The target was a plasmid stabilization protein from unclassified Ignavibacteria, or possibly one domain of it.

Target sequence: MKVELRKSAIKDLEKIHPSIKQRIVLALFSLENFPNVPNLKRLVNFDYAYRMRVGDYRILFDNMDNTIFVARIINRKDSYKKK

Starting nanobody, numbered sequentially along the chain: QVQLVESGGGLVQAGGSLRLSCAASESTAGINAMGWFRQAPGPEREFVATINLKIPFTYYRNSVKGRFTISRDNAKNTVYLQMNNMKPEDTAVYYCAAIESFNALKPENYDYWGQGTQVTVSS

Folding the sequences together gives this model.
Amino acid sequence: MKVELRKSAIKDLEKIHPSIKQRIVLALFSLENFPNVPNLKRLVNFDYAYRMRVGDYRILFDNMDNTIFVARIINRKDSYKKK
Amino acid sequence: QVQLVESGGGLVQAGGSLRLSCAASESTAGINAMGWFRQAPGPEREFVATINLKIPFTYYRNSVKGRFTISRDNAKNTVYLQMNNMKPEDTAVYYCAAIESFNALKPENYDYWGQGTQVTVSS
Repeated sequence: MKVELRKSAIKDLEKIHPSIKQRIVLALFSLENFPNVPNLKRLVNFDYAYRMRVGDYRILFDNMDNTIFVARIINRKDSYKKK
Repeated sequence: QVQLVESGGGLVQAGGSLRLSCAASESTAGINAMGWFRQAPGPEREFVATINLKIPFTYYRNSVKGRFTISRDNAKNTVYLQMNNMKPEDTAVYYCAAIESFNALKPENYDYWGQGTQVTVSS
């Protein structure tokens, strides 16, 4: 399983504190084993097909043609404080 | 085809420092990460450090964390390993390697390898 990060996910990752970034990137490595990954959830009626949780962060991604496309890496707490 | 050339190995006293360099002979456009592995007398190369060329991520073997620093020069397609406070157990042949796929922690995932450079730490 190939793993690719979209530019939006790369920008998200640049803003994350180095210590938690390490945990997130290790979790991204594990996506090569999709669907055998921890904390995975299929999303229904959402812009992305899947979510993987790492601490307070959510990794949002799609699977297409044997490739995982990571779209967003967002903090759960920040999504509630906006709007 | 990417060719990797290591330099900077040699003899150092315990507690001393060395800096390894790895120059890529061609464009790294298809390369996701570069890293350092080492092999002491024995069957297996062990992971030392990796630096991702696309995202701001470095990762280290626990036994070298805080002593070794991996870095890169984007303009020269070159990766460095600064090795400080060296110990006799750091003695090994050090290999630079490059990987096209995403998971950079396992030697079997790496596509291109340098020739290796000997690092010897005397007590």

All structures and binding effects described here were predicted by computation, not measured in a laboratory.

The first variant changed the binder's tyrosine 59 to phenylalanine and phenylalanine 102 to arginine. Tyr59, in the CDR2 loop, had rested against the target's Gln22 and Leu26, and Phe102, in CDR3, against its Val3, Leu5, Leu28 and Phe29. The binder with these replacements was predicted to underperform the parent, here the starting design, by a wide margin. It could not be placed reliably on the target. Putting a charge among hydrophobic side chains was the likelier problem, although the two changes were not separated.

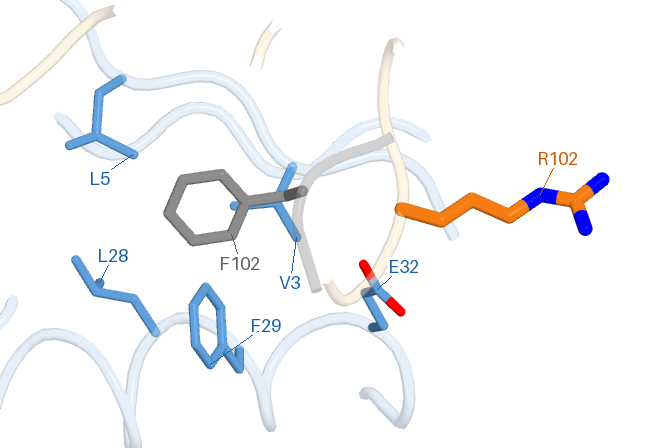
Phenylalanine 102 to arginine, laid onto the parent's pose near the target's Val3, Leu5, Leu28 and Phe29, with the old side chain gray, the new one orange and target residues blue. Dashes in these pictures mark polar contacts in a single prediction; the description keeps to bonds found in a majority of the models.

The next variant changed asparagine 52 to threonine in CDR2 and alanine 104 to proline in CDR3. Asn52 had made no consistent contact, and Ala104 had only grazed the target's Phe29. The computed verdict was beneficial, and this variant became the parent. Pro104 settled against Phe29, and Thr52 brushed it. The binder's Phe102 gained packing and a backbone hydrogen bond with the target's Glu32, and Pro56 reached its Leu13, while Ile55 lost the target's Ile10 and Tyr59 lost its Gln22 and Leu26. Proline may have stiffened the loop while adding nonpolar contact, but neither replacement could be credited alone.

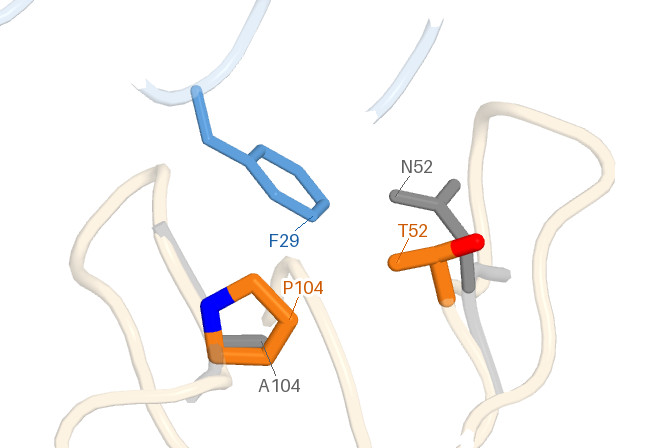
Alanine 104 to proline and asparagine 52 to threonine, with the target's Phe29.

Serine 101 to aspartate was then paired with phenylalanine 102 to lysine. Ser101 had lightly touched the target's Glu32, and Phe102 had occupied the hydrophobic patch beside it. The pair greatly weakened predicted binding, and no dependable pose emerged. Aspartate may have repelled Glu32, and lysine would have paid heavily for shedding water in a nonpolar site.

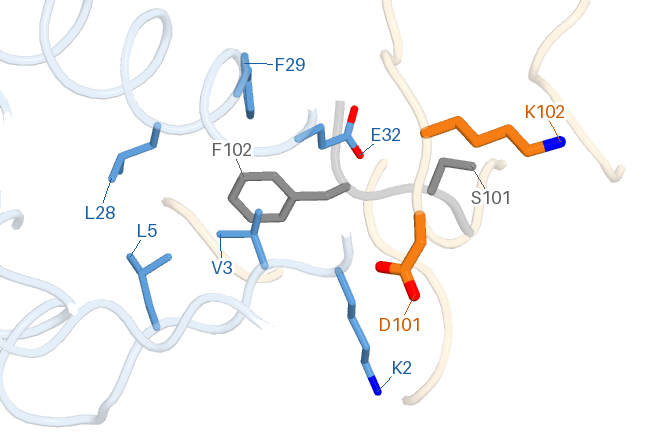
Phenylalanine 102 to lysine and serine 101 to aspartate, laid onto the parent's pose near the target's Val3, Leu5, Phe29 and Glu32.

Another variant changed phenylalanine 102 to methionine and proline 104 to tyrosine. Both original residues had leaned on the target's Phe29, with Phe102 also covering the surrounding patch. This binder was expected to fall far short of the parent, and its position on the target was uncertain. Methionine is hydrophobic, so polarity at 102 was an unlikely explanation. Its flexibility, or the exchange of a compact proline for a large ring, could have been responsible.

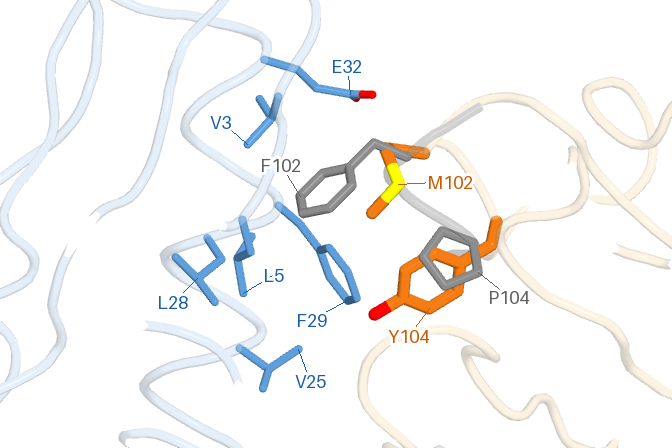
Phenylalanine 102 to methionine and proline 104 to tyrosine, laid onto the parent's pose near the target's Val3, Leu5, Val25 and Phe29.

Phenylalanine 57 to tyrosine came together with leucine 105 to methionine. Phe57, in CDR2, had lain along a target helix at Gln22, Val25, Leu26 and Phe29, and Leu105, in CDR3, had met Phe29. The prediction was strongly detrimental. Met105 kept its contact, but Tyr57 held only Gln22 and Val25, and the binder's Pro56 lost the target's Leu13. The added hydroxyl may have shifted the ring off the hydrophobic face of the helix.

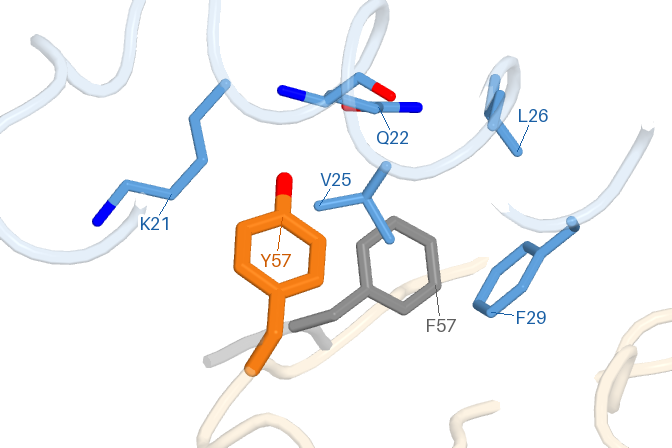
Phenylalanine 57 to tyrosine, with the target's Gln22, Val25, Leu26 and Phe29.

Proline 56 to aspartate was tested alone. This CDR2 proline had sat against the target's Leu13 and Lys21. The replacement strengthened predicted binding and was carried forward in the new parent. Asp56 gave up Leu13 but stayed against Lys21 and formed a salt bridge with it. Pairing opposite charges apparently outweighed both that loss and the disappearance of the contacts between the binder's Phe102 and the target's Glu32.

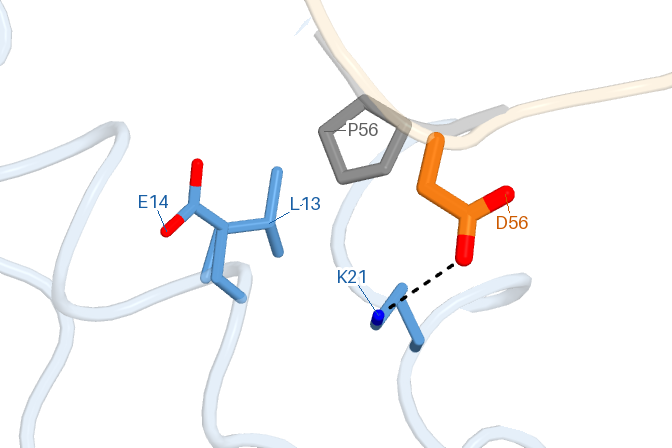
Proline 56 to aspartate, with the target's Leu13, Glu14 and Lys21.

Phenylalanine 102 to tyrosine was also a single replacement, at the ring that covered the target's Val3, Leu5, Leu28 and Phe29. The resulting binder was predicted to do far worse than the parent. Tyr102 touched the same residues, and the binder's Tyr59 even regained the target's Leu26, so the contacts did not explain the result. Possibly the hydroxyl was crowded or buried without a hydrogen-bonding partner.

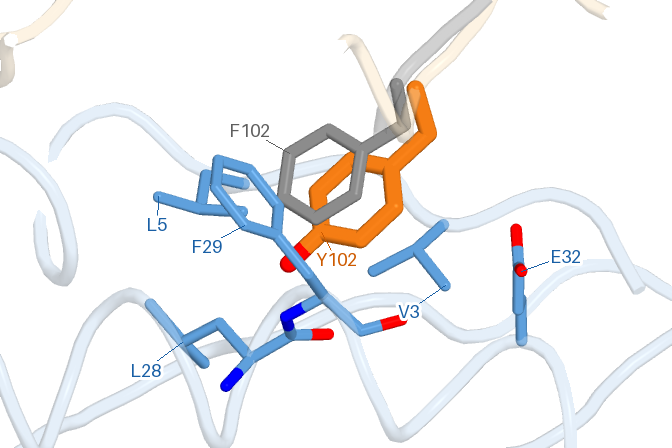
Phenylalanine 102 to tyrosine, with the target's Val3, Leu5, Leu28 and Phe29.

The following variant combined phenylalanine 57 to tyrosine with phenylalanine 102 to tyrosine. The original rings had flanked the target's Phe29, one toward Val25 and Leu26, the other toward Val3 and Leu5. The computed effect was severely detrimental, with no trustworthy placement. Since Tyr102 alone had already been costly, this said little about Tyr57.

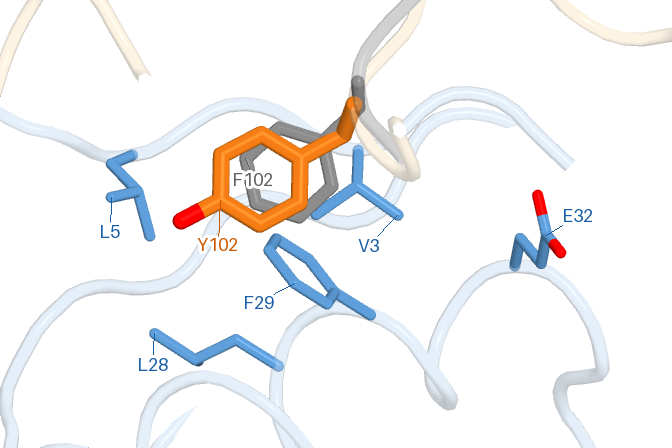
Phenylalanine 102 to tyrosine in the double variant, with the target's Val3, Leu5, Leu28 and Phe29.

Aspartate 56 to tyrosine was next joined with phenylalanine 57 to asparagine. Asp56 had paired with the target's Lys21, and Phe57 had covered the helix from Gln22 to Phe29. These replacements sharply weakened predicted binding and left the pose unresolved. Tyrosine could not supply the negative charge, and the small, polar asparagine was probably a poor substitute for a hydrophobic ring.

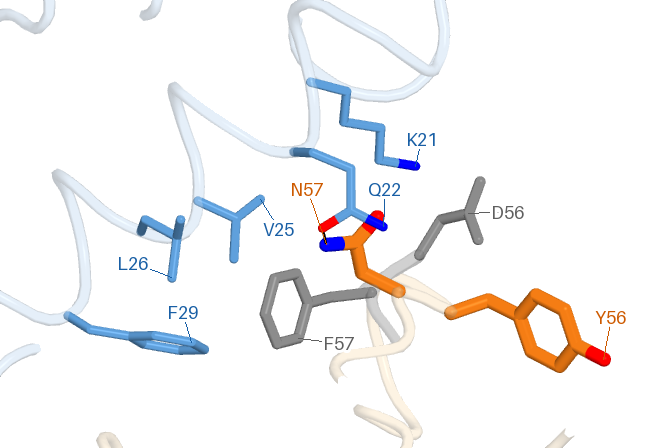
Phenylalanine 57 to asparagine and aspartate 56 to tyrosine, with the target's Lys21, Gln22, Val25, Leu26 and Phe29.

Also in CDR2, threonine 52 to glutamate accompanied isoleucine 55 to methionine. Thr52 had skimmed the target's Phe29, while Ile55 had nestled against its Leu5, Leu13 and Val25. This binder was expected to trail the parent badly. Met55 kept those partners, and both new side chains pressed on Phe29, but the binder's Asp56 lost its salt bridge to the target's Lys21. That loss, or a carboxylate held against a nonpolar ring, may have outweighed the extra packing.

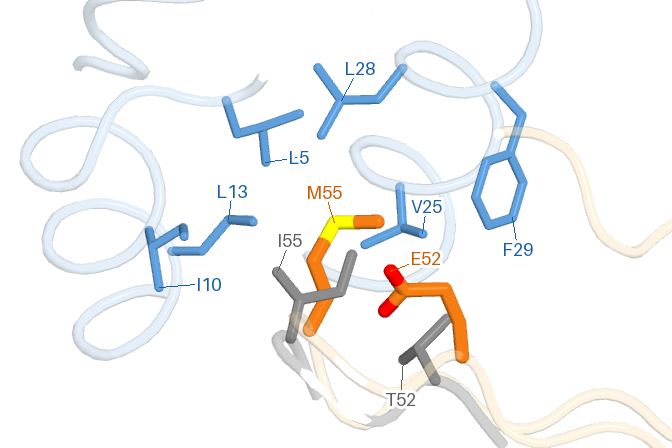
Isoleucine 55 to methionine and threonine 52 to glutamate, with the target's Leu5, Leu13, Val25 and Phe29.

Threonine 52 to isoleucine was tried with phenylalanine 102 to histidine. Thr52 had been at the fringe of the target's Phe29, and Phe102 in the patch around Val3 and Leu5. The modelled verdict was heavily detrimental, and no reliable complex was obtained. Histidine's polar ring may have suited the patch poorly, though crowding by Ile52 could not be excluded.

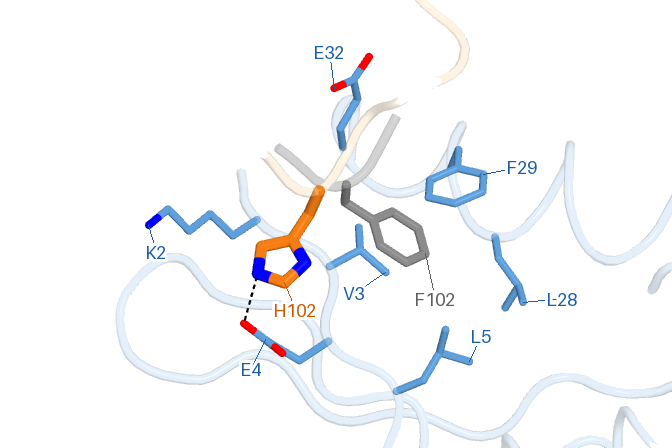
Phenylalanine 102 to histidine, with the target's Val3, Leu5, Leu28 and Phe29.

Serine 101 to alanine was combined with phenylalanine 102 to isoleucine. In this parent Ser101 had no lasting contact, and Phe102 touched the target's Val3, Leu5, Leu28 and Phe29. The pair strengthened predicted binding, and both replacements passed into the new parent. Ile102 kept Val3, Leu5 and Phe29 and exchanged Leu28 for Glu32, which Ala101 also touched lightly. An aromatic ring was evidently not required. A compact, branched hydrocarbon may have fitted better, although alanine could have contributed to the gain.

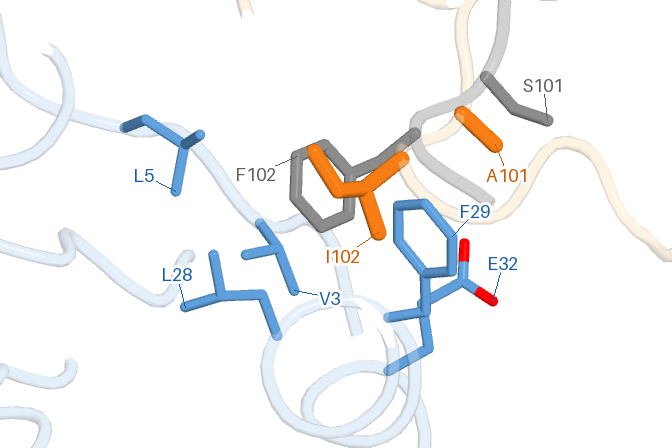
Phenylalanine 102 to isoleucine and serine 101 to alanine, with the target's Val3, Leu5, Leu28, Phe29 and Glu32.

A further variant changed alanine 101 to valine and leucine 105 to alanine. Ala101 had just reached the target's Glu32, and Leu105 had rested on its Phe29. This binder was predicted to fall well below the parent and had no well-defined pose. Shortening residue 105 probably uncovered part of Phe29, and valine may have crowded the loop.

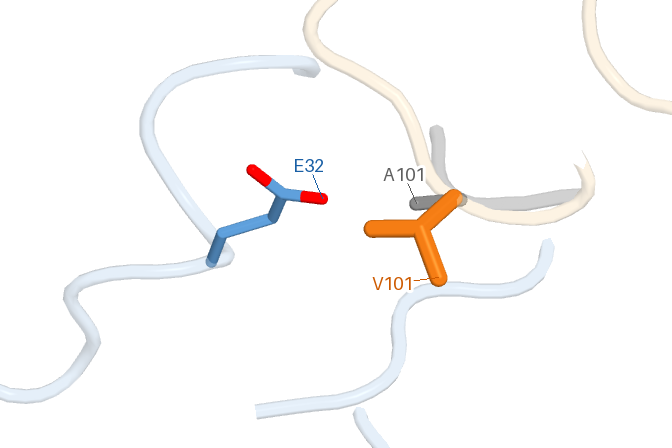
Alanine 101 to valine, laid onto the parent's pose beside the target's Glu32.

Isoleucine 55 to tryptophan was paired with leucine 105 to tryptophan. Ile55 had fitted among the target's Leu5, Ile10, Leu13 and Val25, and Leu105 against its Phe29. The computed outcome was very detrimental, and the binder could not be positioned with confidence. Both sites were hydrophobic, but one or both probably lacked room for so large a ring system.

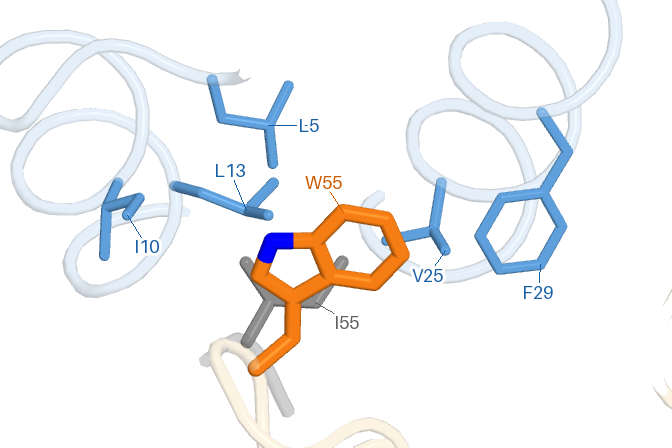
Isoleucine 55 to tryptophan, laid onto the parent's pose among the target's Leu5, Ile10, Leu13 and Val25.

Threonine 52 to arginine came with asparagine 103 to arginine. Thr52 had lightly met the target's Phe29, and Asn103, in CDR3, had lain against it. The replacements greatly weakened predicted binding, leaving no credible pose. Although arginine can stack on aromatic rings, these long, charged side chains may have overcrowded a ring that the binder already surrounded.

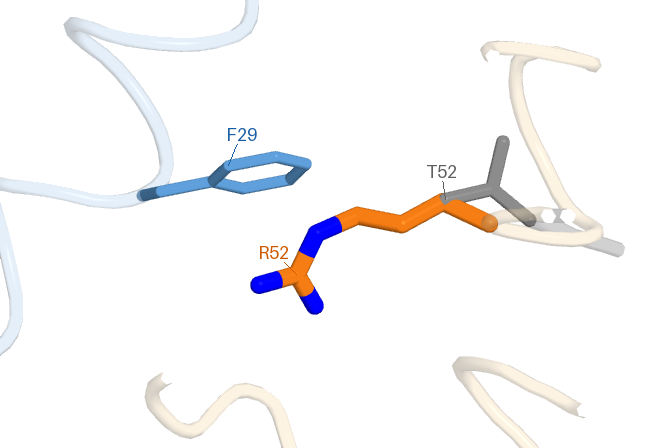
Threonine 52 to arginine, laid onto the parent's pose near the target's Phe29.

Proline 104 to phenylalanine was made on its own, where the proline had contacted the target's Phe29. The binder was predicted to underperform the parent by a large margin. Phe104 reached the target's Val25 as well as Phe29, and the binder's Phe57, Tyr59 and Ile102 gained contacts. However, its Ile55 lost the target's Leu5 and Val25, and Asp56 lost the salt bridge to Lys21. The larger ring seemed to have displaced CDR2, so added contacts did not mean a better fit.

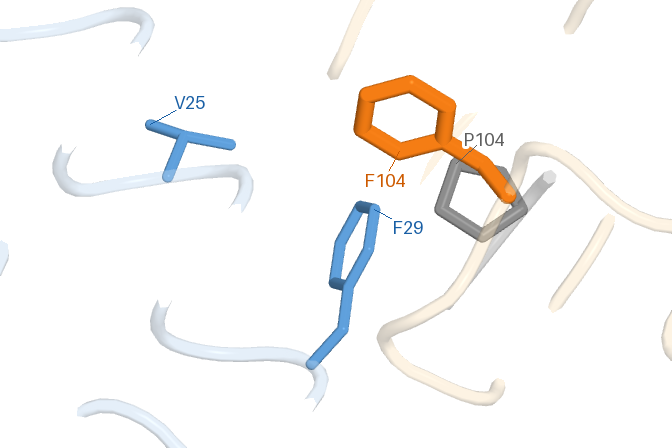
Proline 104 to phenylalanine, with the target's Val25 and Phe29.

The best design overall carried Thr52, Asp56, Ala101, Ile102 and Pro104. It was predicted to bind far better than the starting nanobody, and its interface was modelled with confidence.

Final sequence: QVQLVESGGGLVQAGGSLRLSCAASESTAGINAMGWFRQAPGPEREFVATITLKIDFTYYRNSVKGRFTISRDNAKNTVYLQMNNMKPEDTAVYYCAAIEAINPLKPENYDYWGQGTQVTVSS

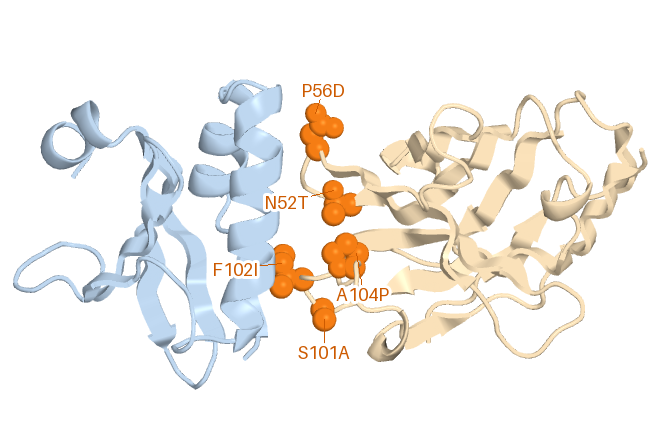
The whole final complex, with the target pale blue, the binder pale orange and side chains that differ from the start as orange spheres.

Taken together, the predictions favored closely fitted hydrophobic side chains with complementary charges at the edges. In the binder's CDR2, Ile55 filled the site formed by the target's Leu5, Ile10, Leu13 and Val25, and Phe57 covered its Gln22, Val25, Leu26 and Phe29. In CDR3, position 102 suited a purely hydrocarbon side chain, isoleucine or phenylalanine, against the target's strand residues Val3 and Leu5, while Asn103, Pro104 and Leu105 gathered around its Phe29. The binder's Asp56 paired with the target's Lys21, the only gain traced to a single replacement, and the unchanged Lys106 paired with the target's Glu32.

The predictions argued most directly against a hydroxyl on the ring at binder position 102 and a bulky aromatic at 104. With less certainty, because the replacements came in pairs, they favored keeping 52 and 101 small, retaining leucine at 105, and avoiding charge at 102, polar groups at 57 and tryptophan at 55. Extra packing was not favored where it came at the cost of the salt bridge to the target's Lys21.